# A nanobody against an actinomycete DUF503 protein

The target was a DUF503 domain-containing protein from Actinomycetota.

Target sequence: MFIGVARYEIFIPASGSLKDKRQVLRAISSAVRNKFNVAIAEVDYQDLWQRAAFGVSCVAESGGHCRRVLQEVEKAIARSSLDGAEIVGRSIEVLSFEDLEP

Starting nanobody, numbered sequentially rather than by an antibody scheme: QVQLVESGGGLVQPGGSLRLSCVDSRSILSSNINNWYRQAPGKERELVAALSPLGNTAYADSVKGRFTISRDNAKNTVYLQMRDLKPEDTAVYYCNLHLFGPGSYDPWGQGTQVTVSS

Backbone model:
């Protein structure tokens, strides 16, 4: 069993307030949850309105499958913002579940 | 080590204009989010404007339509053009970069004073 974890950092050009940001992030999260069987949450920059970080995780039978899912999530994040969220950073790791056990 | 040096602050009358500059010693502006913050006496620092690597911008609601952030990569400089200045814009203005990656730090300039007096 494999676990895929990604961190996506985004810039939010339409935002001028935390209220604007929450609306953008809700749209992104909904689009991702509707299309993929993944967990997604805001994991950093909660007090900043121009940027956000999403954490995304998935499980699959192979590391290749995890990577493909996370790559498609990245594309969906980039496309689901009304004004286009700009992905400014990403970090992806895929781990065997056996490597996580003591 | 990244060093940021702000300039262009000063005293100006209400309705006036100033252009702030921030020079980056390591030529990394184009790869990072460029920010202008300000801090008025007794208040917390607040984000005023941001510029992304692709050139997208974001502005605080209080300055939209009056302030413009831009970058000149050949001069390693980010600018804040301020127009229609108000007494409420009086503050120390700081440039800052958001670096990406694990263990990254956010370099700050020393600040430049802008005073809008009636």
């Amino acid at each position: 069993m494999f676990i895929g974890v990604a961190r996506y950092e985004i810039f939010i050009p339409a935002s001028g307030s935390l209220k604007d940001k929450r609306q953008v992030l809700r749209a992104i999260s909904s689009a991702v949850r509707n299309k993929f069987n993944v967990a997604i949450a805001e994991v950093d920059y909660q007090d900043l309105w121009q940027r956000a970080a999403f954490g995304v995780s998935c499980v699959a039978e192979s590391g290749g499958h995890c990577r493909r899912v996370l790559q498609e999530v990245e594309k969906a994040i980039a496309r689901s913002s009304l004004d286009g969220a700009e992905i400014v950073g990403r970090s992806i790791e895929v781990l065997s579940f056996e490597d996580l056990e003591p | 080590q990244v060093q940021l040096v702000e300039s262009g602050g000063g005293l100006v009358q209400p309705g006036g204009s100033l252009r702030l500059s921030c020079v980056d010693s390591r030529s990394i502006l184009s790869s990072n989010i460029n920010n202008w913050y300000r801090q008025a006496p007794g208040k917390e620092r607040e984000l005023v404007a941001a510029l992304s690597p692709l050139g997208n911008t974001a502005y605080a609601d209080s300055v939209k339509g009056r302030f413009t952030i831009s970058r000149d990569n050949a001069k390693n400089t980010v600018y804040l053009q301020m127009r229609d200045l108000k007494p409420e814009d009086t503050a120390v203005y700081y440039c800052n970069l958001h670096l990406f990656g694990p263990g990254s730090y956010d370099p700050w300039g020393q600040g430049t004073q802008v005073t809008v007096s009636s």

All structures and effects on binding described here were computed, not measured.

## 1. His98 to Leu

Swapping the binder's His98, in CDR3, for Leu ranked worse than the starting design. The histidine had rested against target Arg51 and hydrogen-bonded to it. Leucine's side chain cannot make that bond, which may explain why the variant had no reliable binding mode.

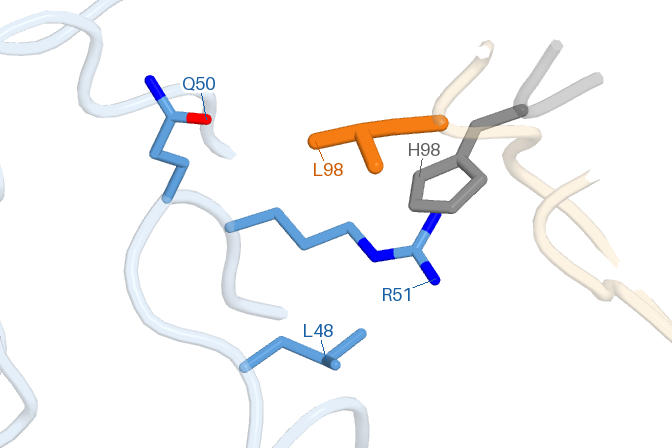
His98 to Leu beside target Leu48, Gln50 and Arg51, with the old side chain gray, the new one orange and target residues blue. Throughout, dashed lines are the polar contacts of just the one model drawn; the discussion ignores those that don't recur across predictions.

## 2. Ala58 to Gln

The predicted effect of changing Ala58 to Gln in CDR2 was negative. Alanine's methyl group had touched target Phe11. With glutamine the complex became uncertain, perhaps because a longer, polar side chain fitted poorly beside the aromatic ring.

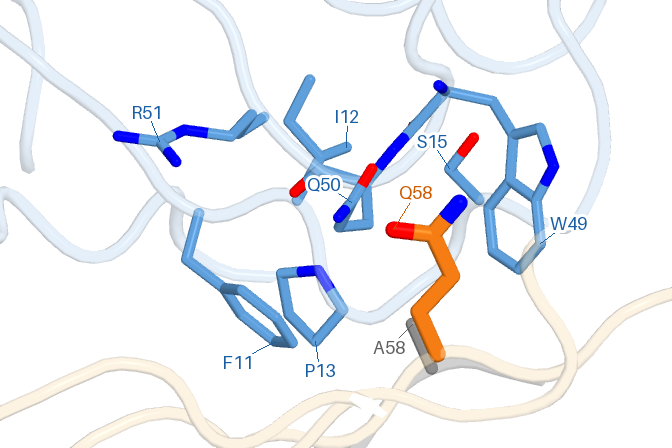
Ala58 to Gln, overlaid on the earlier pose, near target Phe11, Trp49 and Gln50.

## 3. Ala58 to Leu and His98 to Glu

Combining Ala58 to Leu with His98 to Glu gave a variant expected to be a weaker binder. The original residues had met target Phe11 and Arg51, respectively. Although the replacements looked chemically compatible with those partners, no dependable pose emerged, and either swap could have been responsible.

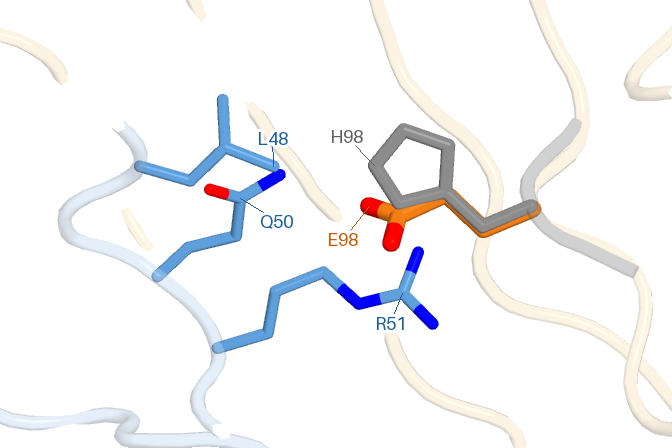
His98 to Glu, overlaid on the earlier pose, near target Leu48, Gln50 and Arg51.

## 4. Leu54 to Arg

Leu54 to Arg, in CDR2, left the ranking about the same. Like leucine, arginine lay against target Glu86 and bonded to it through the backbone, an interaction that needs no particular side chain. A backbone hydrogen bond also appeared between binder Thr57 and target Ala14, without evident benefit. The swap was not kept.

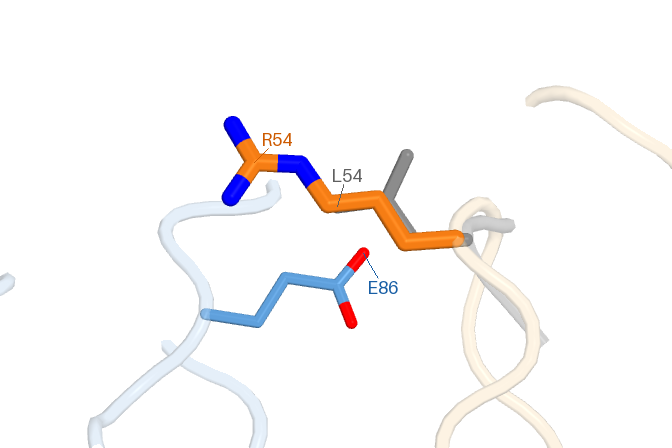
Leu54 to Arg beside target Glu86.

## 5. His98 to Phe

With His98 changed to Phe, the design ranked worse. Phenylalanine preserved a ring but lacked the nitrogens that allowed histidine to hydrogen-bond with target Arg51. The binder's placement became unreliable, suggesting that a ring alone was not enough.

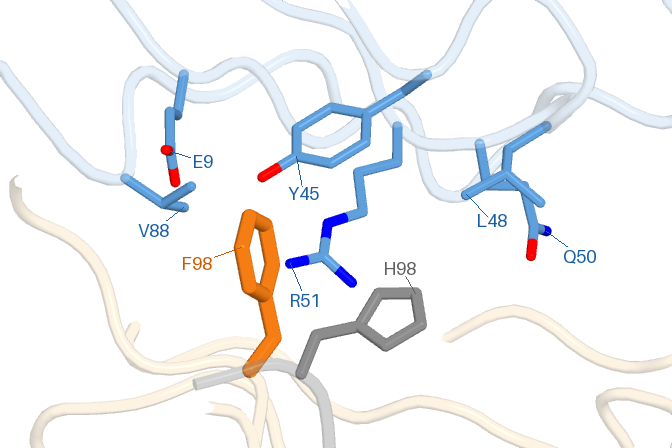
His98 to Phe near target Glu9, Tyr45, Gln50 and Arg51.

## 6. Ser52 to Arg

Replacing Ser52 in CDR2 with Arg had a negative predicted effect. Serine had sat against target Phe11 while hydrogen-bonding to target Glu86. Arginine could in principle pair with that acid, but the variant found no convincing fit, possibly for lack of room.

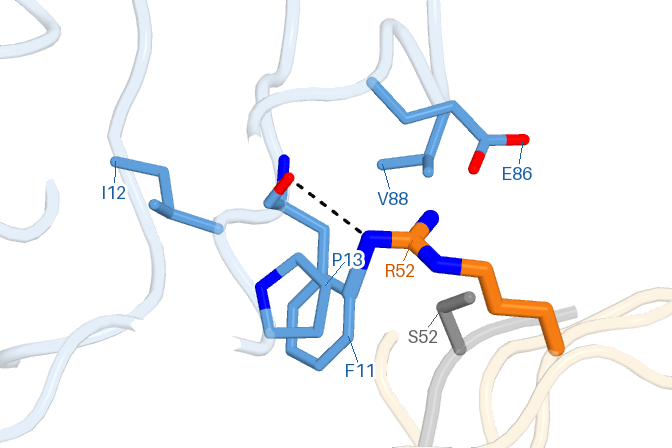
Ser52 to Arg near target Phe11, Glu86 and Val88.

## 7. Ala50 to Arg and Leu54 to Ala

The CDR2 pair Ala50 to Arg and Leu54 to Ala ranked worse. Ala50 had nestled against target Phe11 and Gln50, and Leu54 against target Glu86. The new pose could not be trusted. Crowding at position 50 was a plausible cause, though lost packing at 54 could also have contributed.

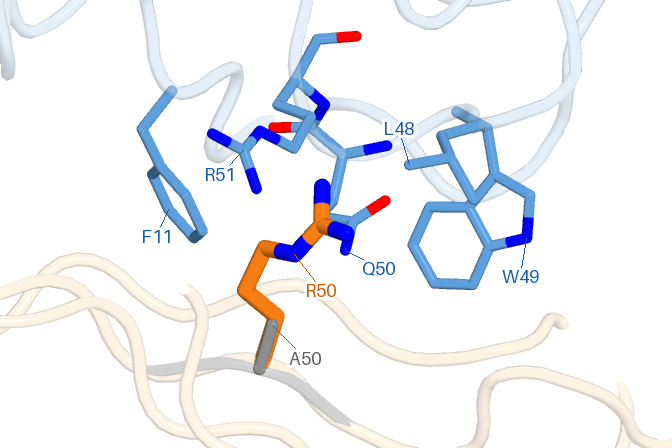
Ala50 to Arg, overlaid on the earlier pose, near target Phe11, Trp49 and Gln50.

## 8. Leu54 to Arg and Ala58 to Tyr

A variant carrying Leu54 to Arg and Ala58 to Tyr was expected to be a weaker binder. Its contacts with target Glu86 and Phe11 could no longer be established. Because Arg54 alone had been neutral, suspicion fell on the bulky tyrosine.

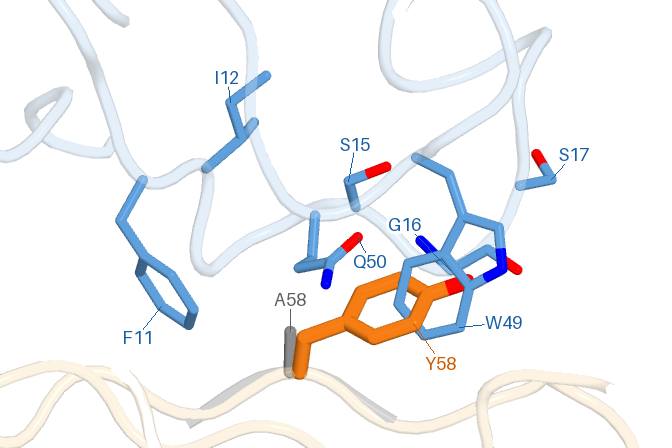
Ala58 to Tyr, overlaid on the earlier pose, near target Phe11, Ser15 and Trp49.

## 9. His98 to Phe and Tyr105 to Gly

Changing His98 to Phe and Tyr105 to Gly, both in CDR3, ranked worse. Tyr105 had made no consistent target contact, and removing its ring did not rescue Phe98. The complex was unresolved, again possibly through loss of the bond to target Arg51.

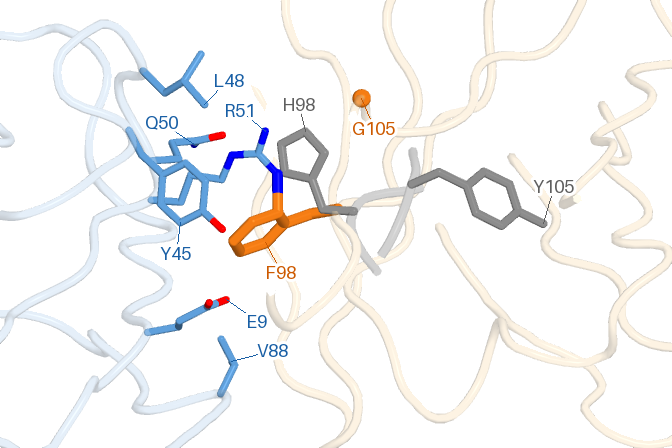
His98 to Phe and Tyr105 to Gly, with target Glu9, Gln50 and Arg51.

## 10. Asn56 to Lys

For Asn56 to Lys in CDR2, the predicted effect was negative. Asparagine had touched target Phe11 and hydrogen-bonded to target Glu86. Lysine offered a complementary charge but gave no settled pose, suggesting that the short amide's geometry mattered more.

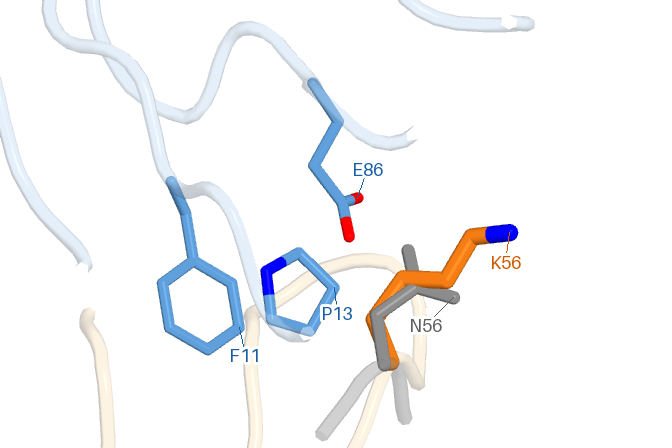
Asn56 to Lys near target Phe11, Pro13 and Glu86.

## 11. Ala58 to Asp

Ala58 to Asp ranked worse. It put a carboxylate where a methyl group had met target Phe11, and the docking became doubtful. Every larger residue tried here had accompanied a decline, consistent with a tight space.

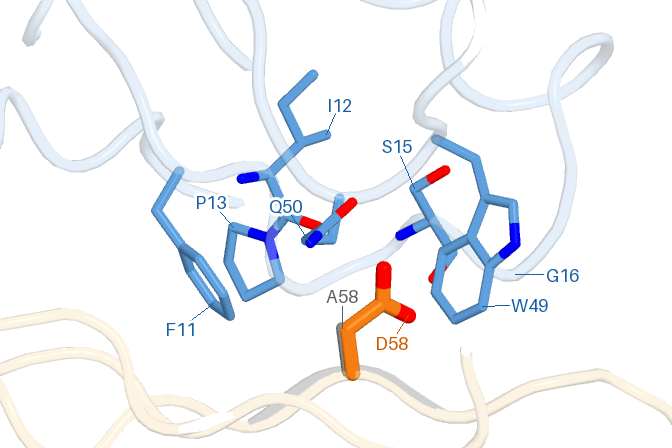
Ala58 to Asp, overlaid on the earlier pose, near target Phe11, Ser15 and Trp49.

## 12. Ala50 to Asp and Tyr59 to Asn

Together, Ala50 to Asp and Tyr59 to Asn in CDR2 were expected to give a weaker binder. Ala50 had fitted against target Phe11 and Gln50, whereas Tyr59 only grazed target Ser15, Gly16 and Trp49. No reliable complex resulted. Burying a charge at 50 seemed the likelier problem, but neither swap was tested alone.

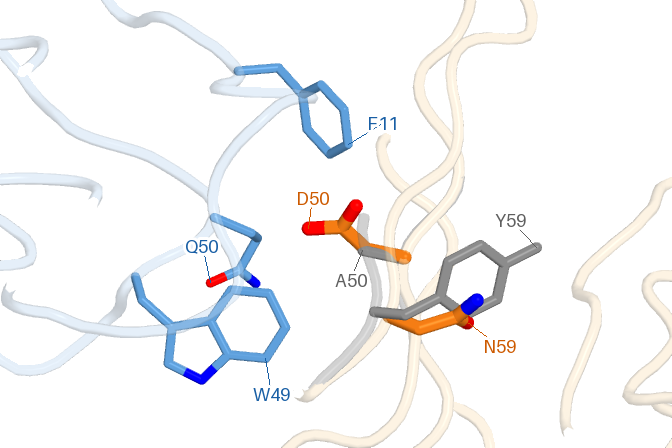
Ala50 to Asp and Tyr59 to Asn, overlaid on the earlier pose, with target Phe11, Trp49 and Gln50.

## 13. His98 to Glu

On its own, His98 to Glu ranked worse. Histidine's hydrogen bond to target Arg51 might have given way to a salt bridge, but the binder's position became uncertain instead. Glutamate's reach or the cost of burying its charge may have been unsuitable.

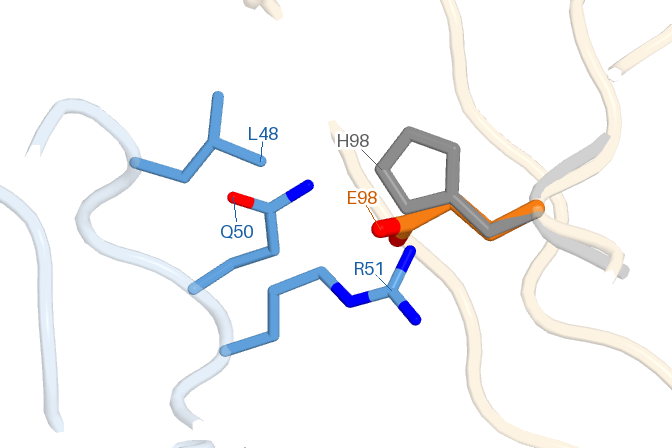
His98 to Glu, overlaid on the earlier pose, beside target Leu48, Gln50 and Arg51.

## 14. Ile33 to Leu and Ser52 to Ala

The predicted effect of Ile33 to Leu, in CDR1, with Ser52 to Ala was negative. The first swap reshaped a side chain lying against target Phe11 and Arg51, and the second removed the hydroxyl bonded to target Glu86. Either could have accounted for the poorly defined complex.

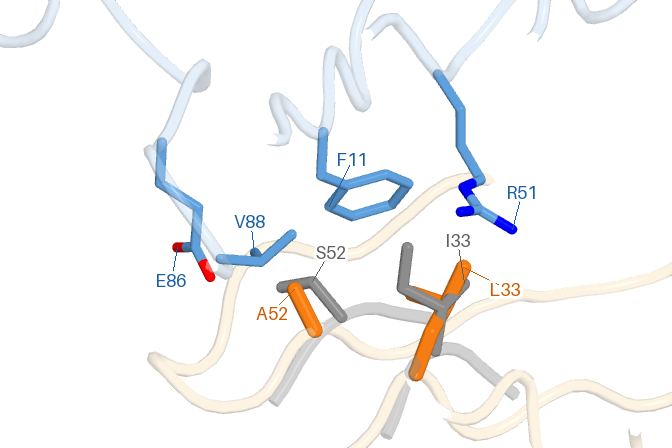
Ile33 to Leu and Ser52 to Ala, with target Phe11, Arg51, Glu86 and Val88.

## 15. His98 to Ser and Phe100 to Pro

His98 to Ser with Phe100 to Pro, both in CDR3, ranked far better and became the working design. Serine kept both the packing and the hydrogen bond with target Arg51. Phe100 had pressed against target Glu9 and Val88, whereas proline only brushed those residues, Arg51 and Gly89.

Binder Leu99 gained a backbone hydrogen bond to Arg51, and the backbone bond from binder Thr57 to target Ala14 reappeared. A smaller polar residue and a conformationally restricted proline may have let the loop settle more favorably, although their contributions could not be separated.

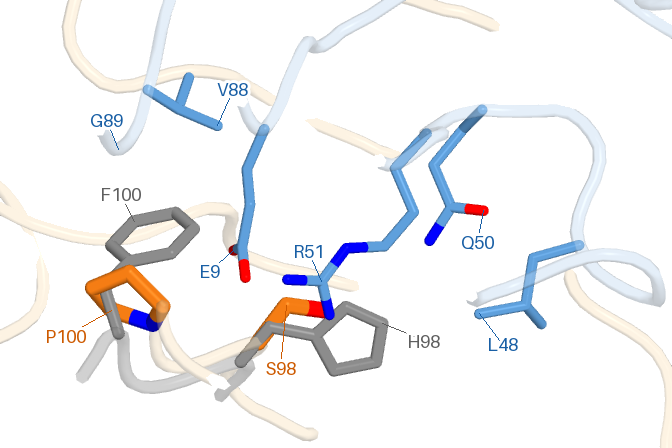
His98 to Ser and Phe100 to Pro, with target Glu9, Arg51, Val88 and Gly89.

## 16. Tyr59 to Ser

Changing Tyr59 to Ser gave a variant expected to be a stronger binder than the working design, and it was carried forward. Both residues made only glancing contact with target Ser15, Gly16 and Trp49. However, binder framework residue Asp61 gained a backbone-to-backbone hydrogen bond with Gly16. Removing the ring may have helped the two backbones align.

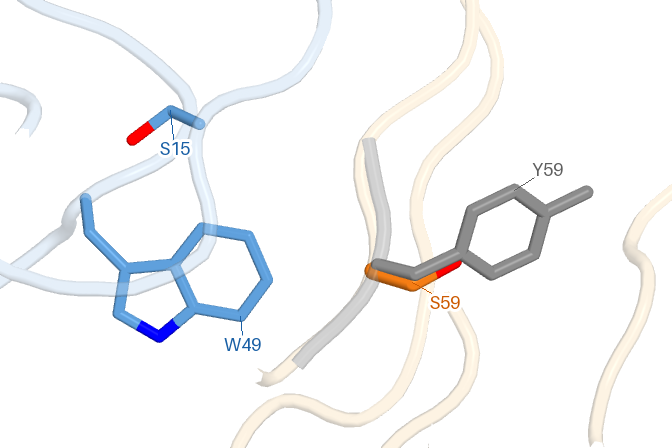
Tyr59 to Ser near target Ser15 and Trp49.

## 17. Thr57 to Trp

Thr57 to Trp, in CDR2, ranked better and joined the working design. The backbone bond to target Ala14 persisted, and neighboring binder Ala58 now also rested against Ala14. Tryptophan made no new target contact itself, so any benefit was probably indirect, perhaps through the positioning of this segment.

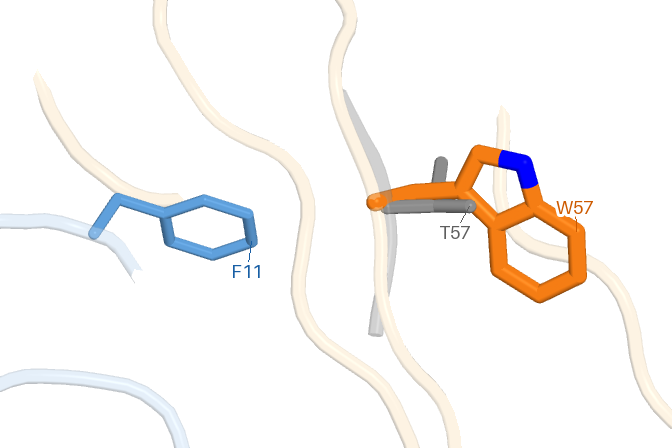
Thr57 to Trp, shown with target Phe11.

## 18. Ser52 to Leu and Leu54 to Val

Ser52 to Leu combined with Leu54 to Val ranked far worse than the working design, and the pair was dropped. Both original residues had bonded to target Glu86, and the variant had no credible pose. Valine could still offer its backbone, so the likelier cause was leucine, which removed serine's hydroxyl and added bulk beside target Phe11.

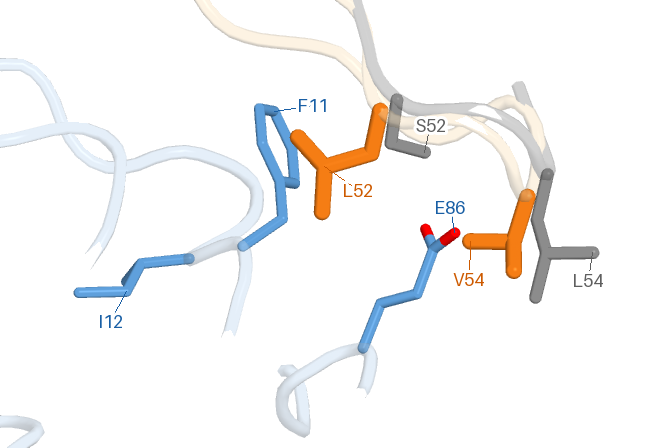
Ser52 to Leu and Leu54 to Val, overlaid on the earlier pose, with target Phe11, Ile12 and Glu86.

## 19. Ile33 to Tyr and Ser52 to Asn

With Ile33 to Tyr and Ser52 to Asn, the design was expected to be a far weaker binder, so neither swap was kept. Ile33 had fitted against target Phe11, Arg51 and Val88, and Ser52 against Phe11 and Glu86. Asparagine could still donate a hydrogen bond, but both replacements were larger, and crowding may explain the indeterminate pose.

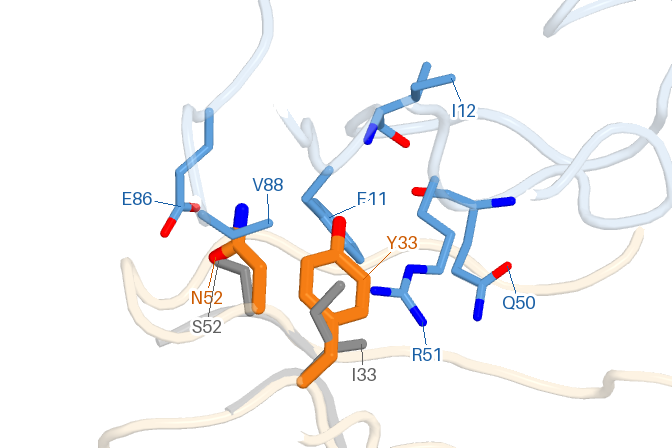
Ile33 to Tyr and Ser52 to Asn, overlaid on the earlier pose, with target Phe11, Arg51, Glu86 and Val88.

## The best design

Variant 17 was the best overall, carrying Thr57 to Trp, Tyr59 to Ser, His98 to Ser and Phe100 to Pro. It ranked far better than the start, and its interface was predicted with confidence.

Final sequence: QVQLVESGGGLVQPGGSLRLSCVDSRSILSSNINNWYRQAPGKERELVAALSPLGNWASADSVKGRFTISRDNAKNTVYLQMRDLKPEDTAVYYCNLSLPGPGSYDPWGQGTQVTVSS

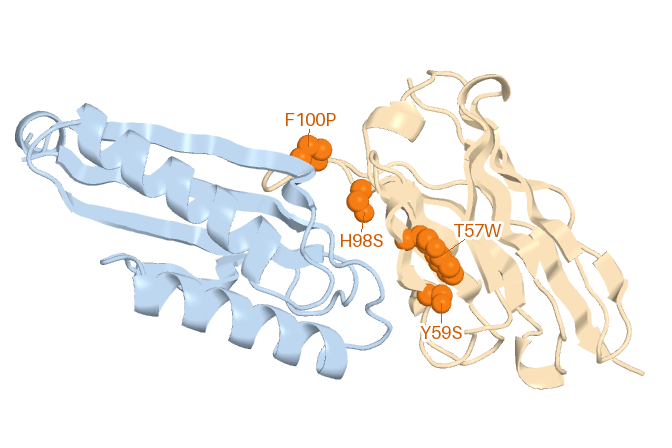
The final complex, with the target pale blue, the binder pale orange and side chains that differ from the start as orange spheres.

## What this target wants from a binder

The predictions favored a close fit around target Phe11, with binder Ile33, Ala50, Ser52 and Asn56 against it and a small Ala58 nearby. Short, neutral hydrogen-bond donors at 52 and 56 suited target Glu86, while position 54 bonded through its backbone and accepted Leu or Arg. Binder Asn35, Leu47 and Ala60 engaged target Trp49 and Gln50 but were never varied.

At target Arg51, the favored arrangement was a small, polar Ser98 paired with Pro100. In that loop, the binder's Leu99 backbone bonded to Arg51 and its Gly101 backbone to target Glu9 and Tyr45. Along target Ala14 to Gly16, Trp57 and a small Ser59 were preferred, apparently supporting backbone pairing and neighboring contacts.

The predictions argued against Leu, Phe or Glu at 98, against replacing Ser52, and against enlarging Ala50 or Ala58, although some of that evidence came from paired swaps. Placing an opposite charge near Arg51 or Glu86 never improved the ranking. The favored designs instead preserved the compact polar contacts and added backbone hydrogen bonds around them.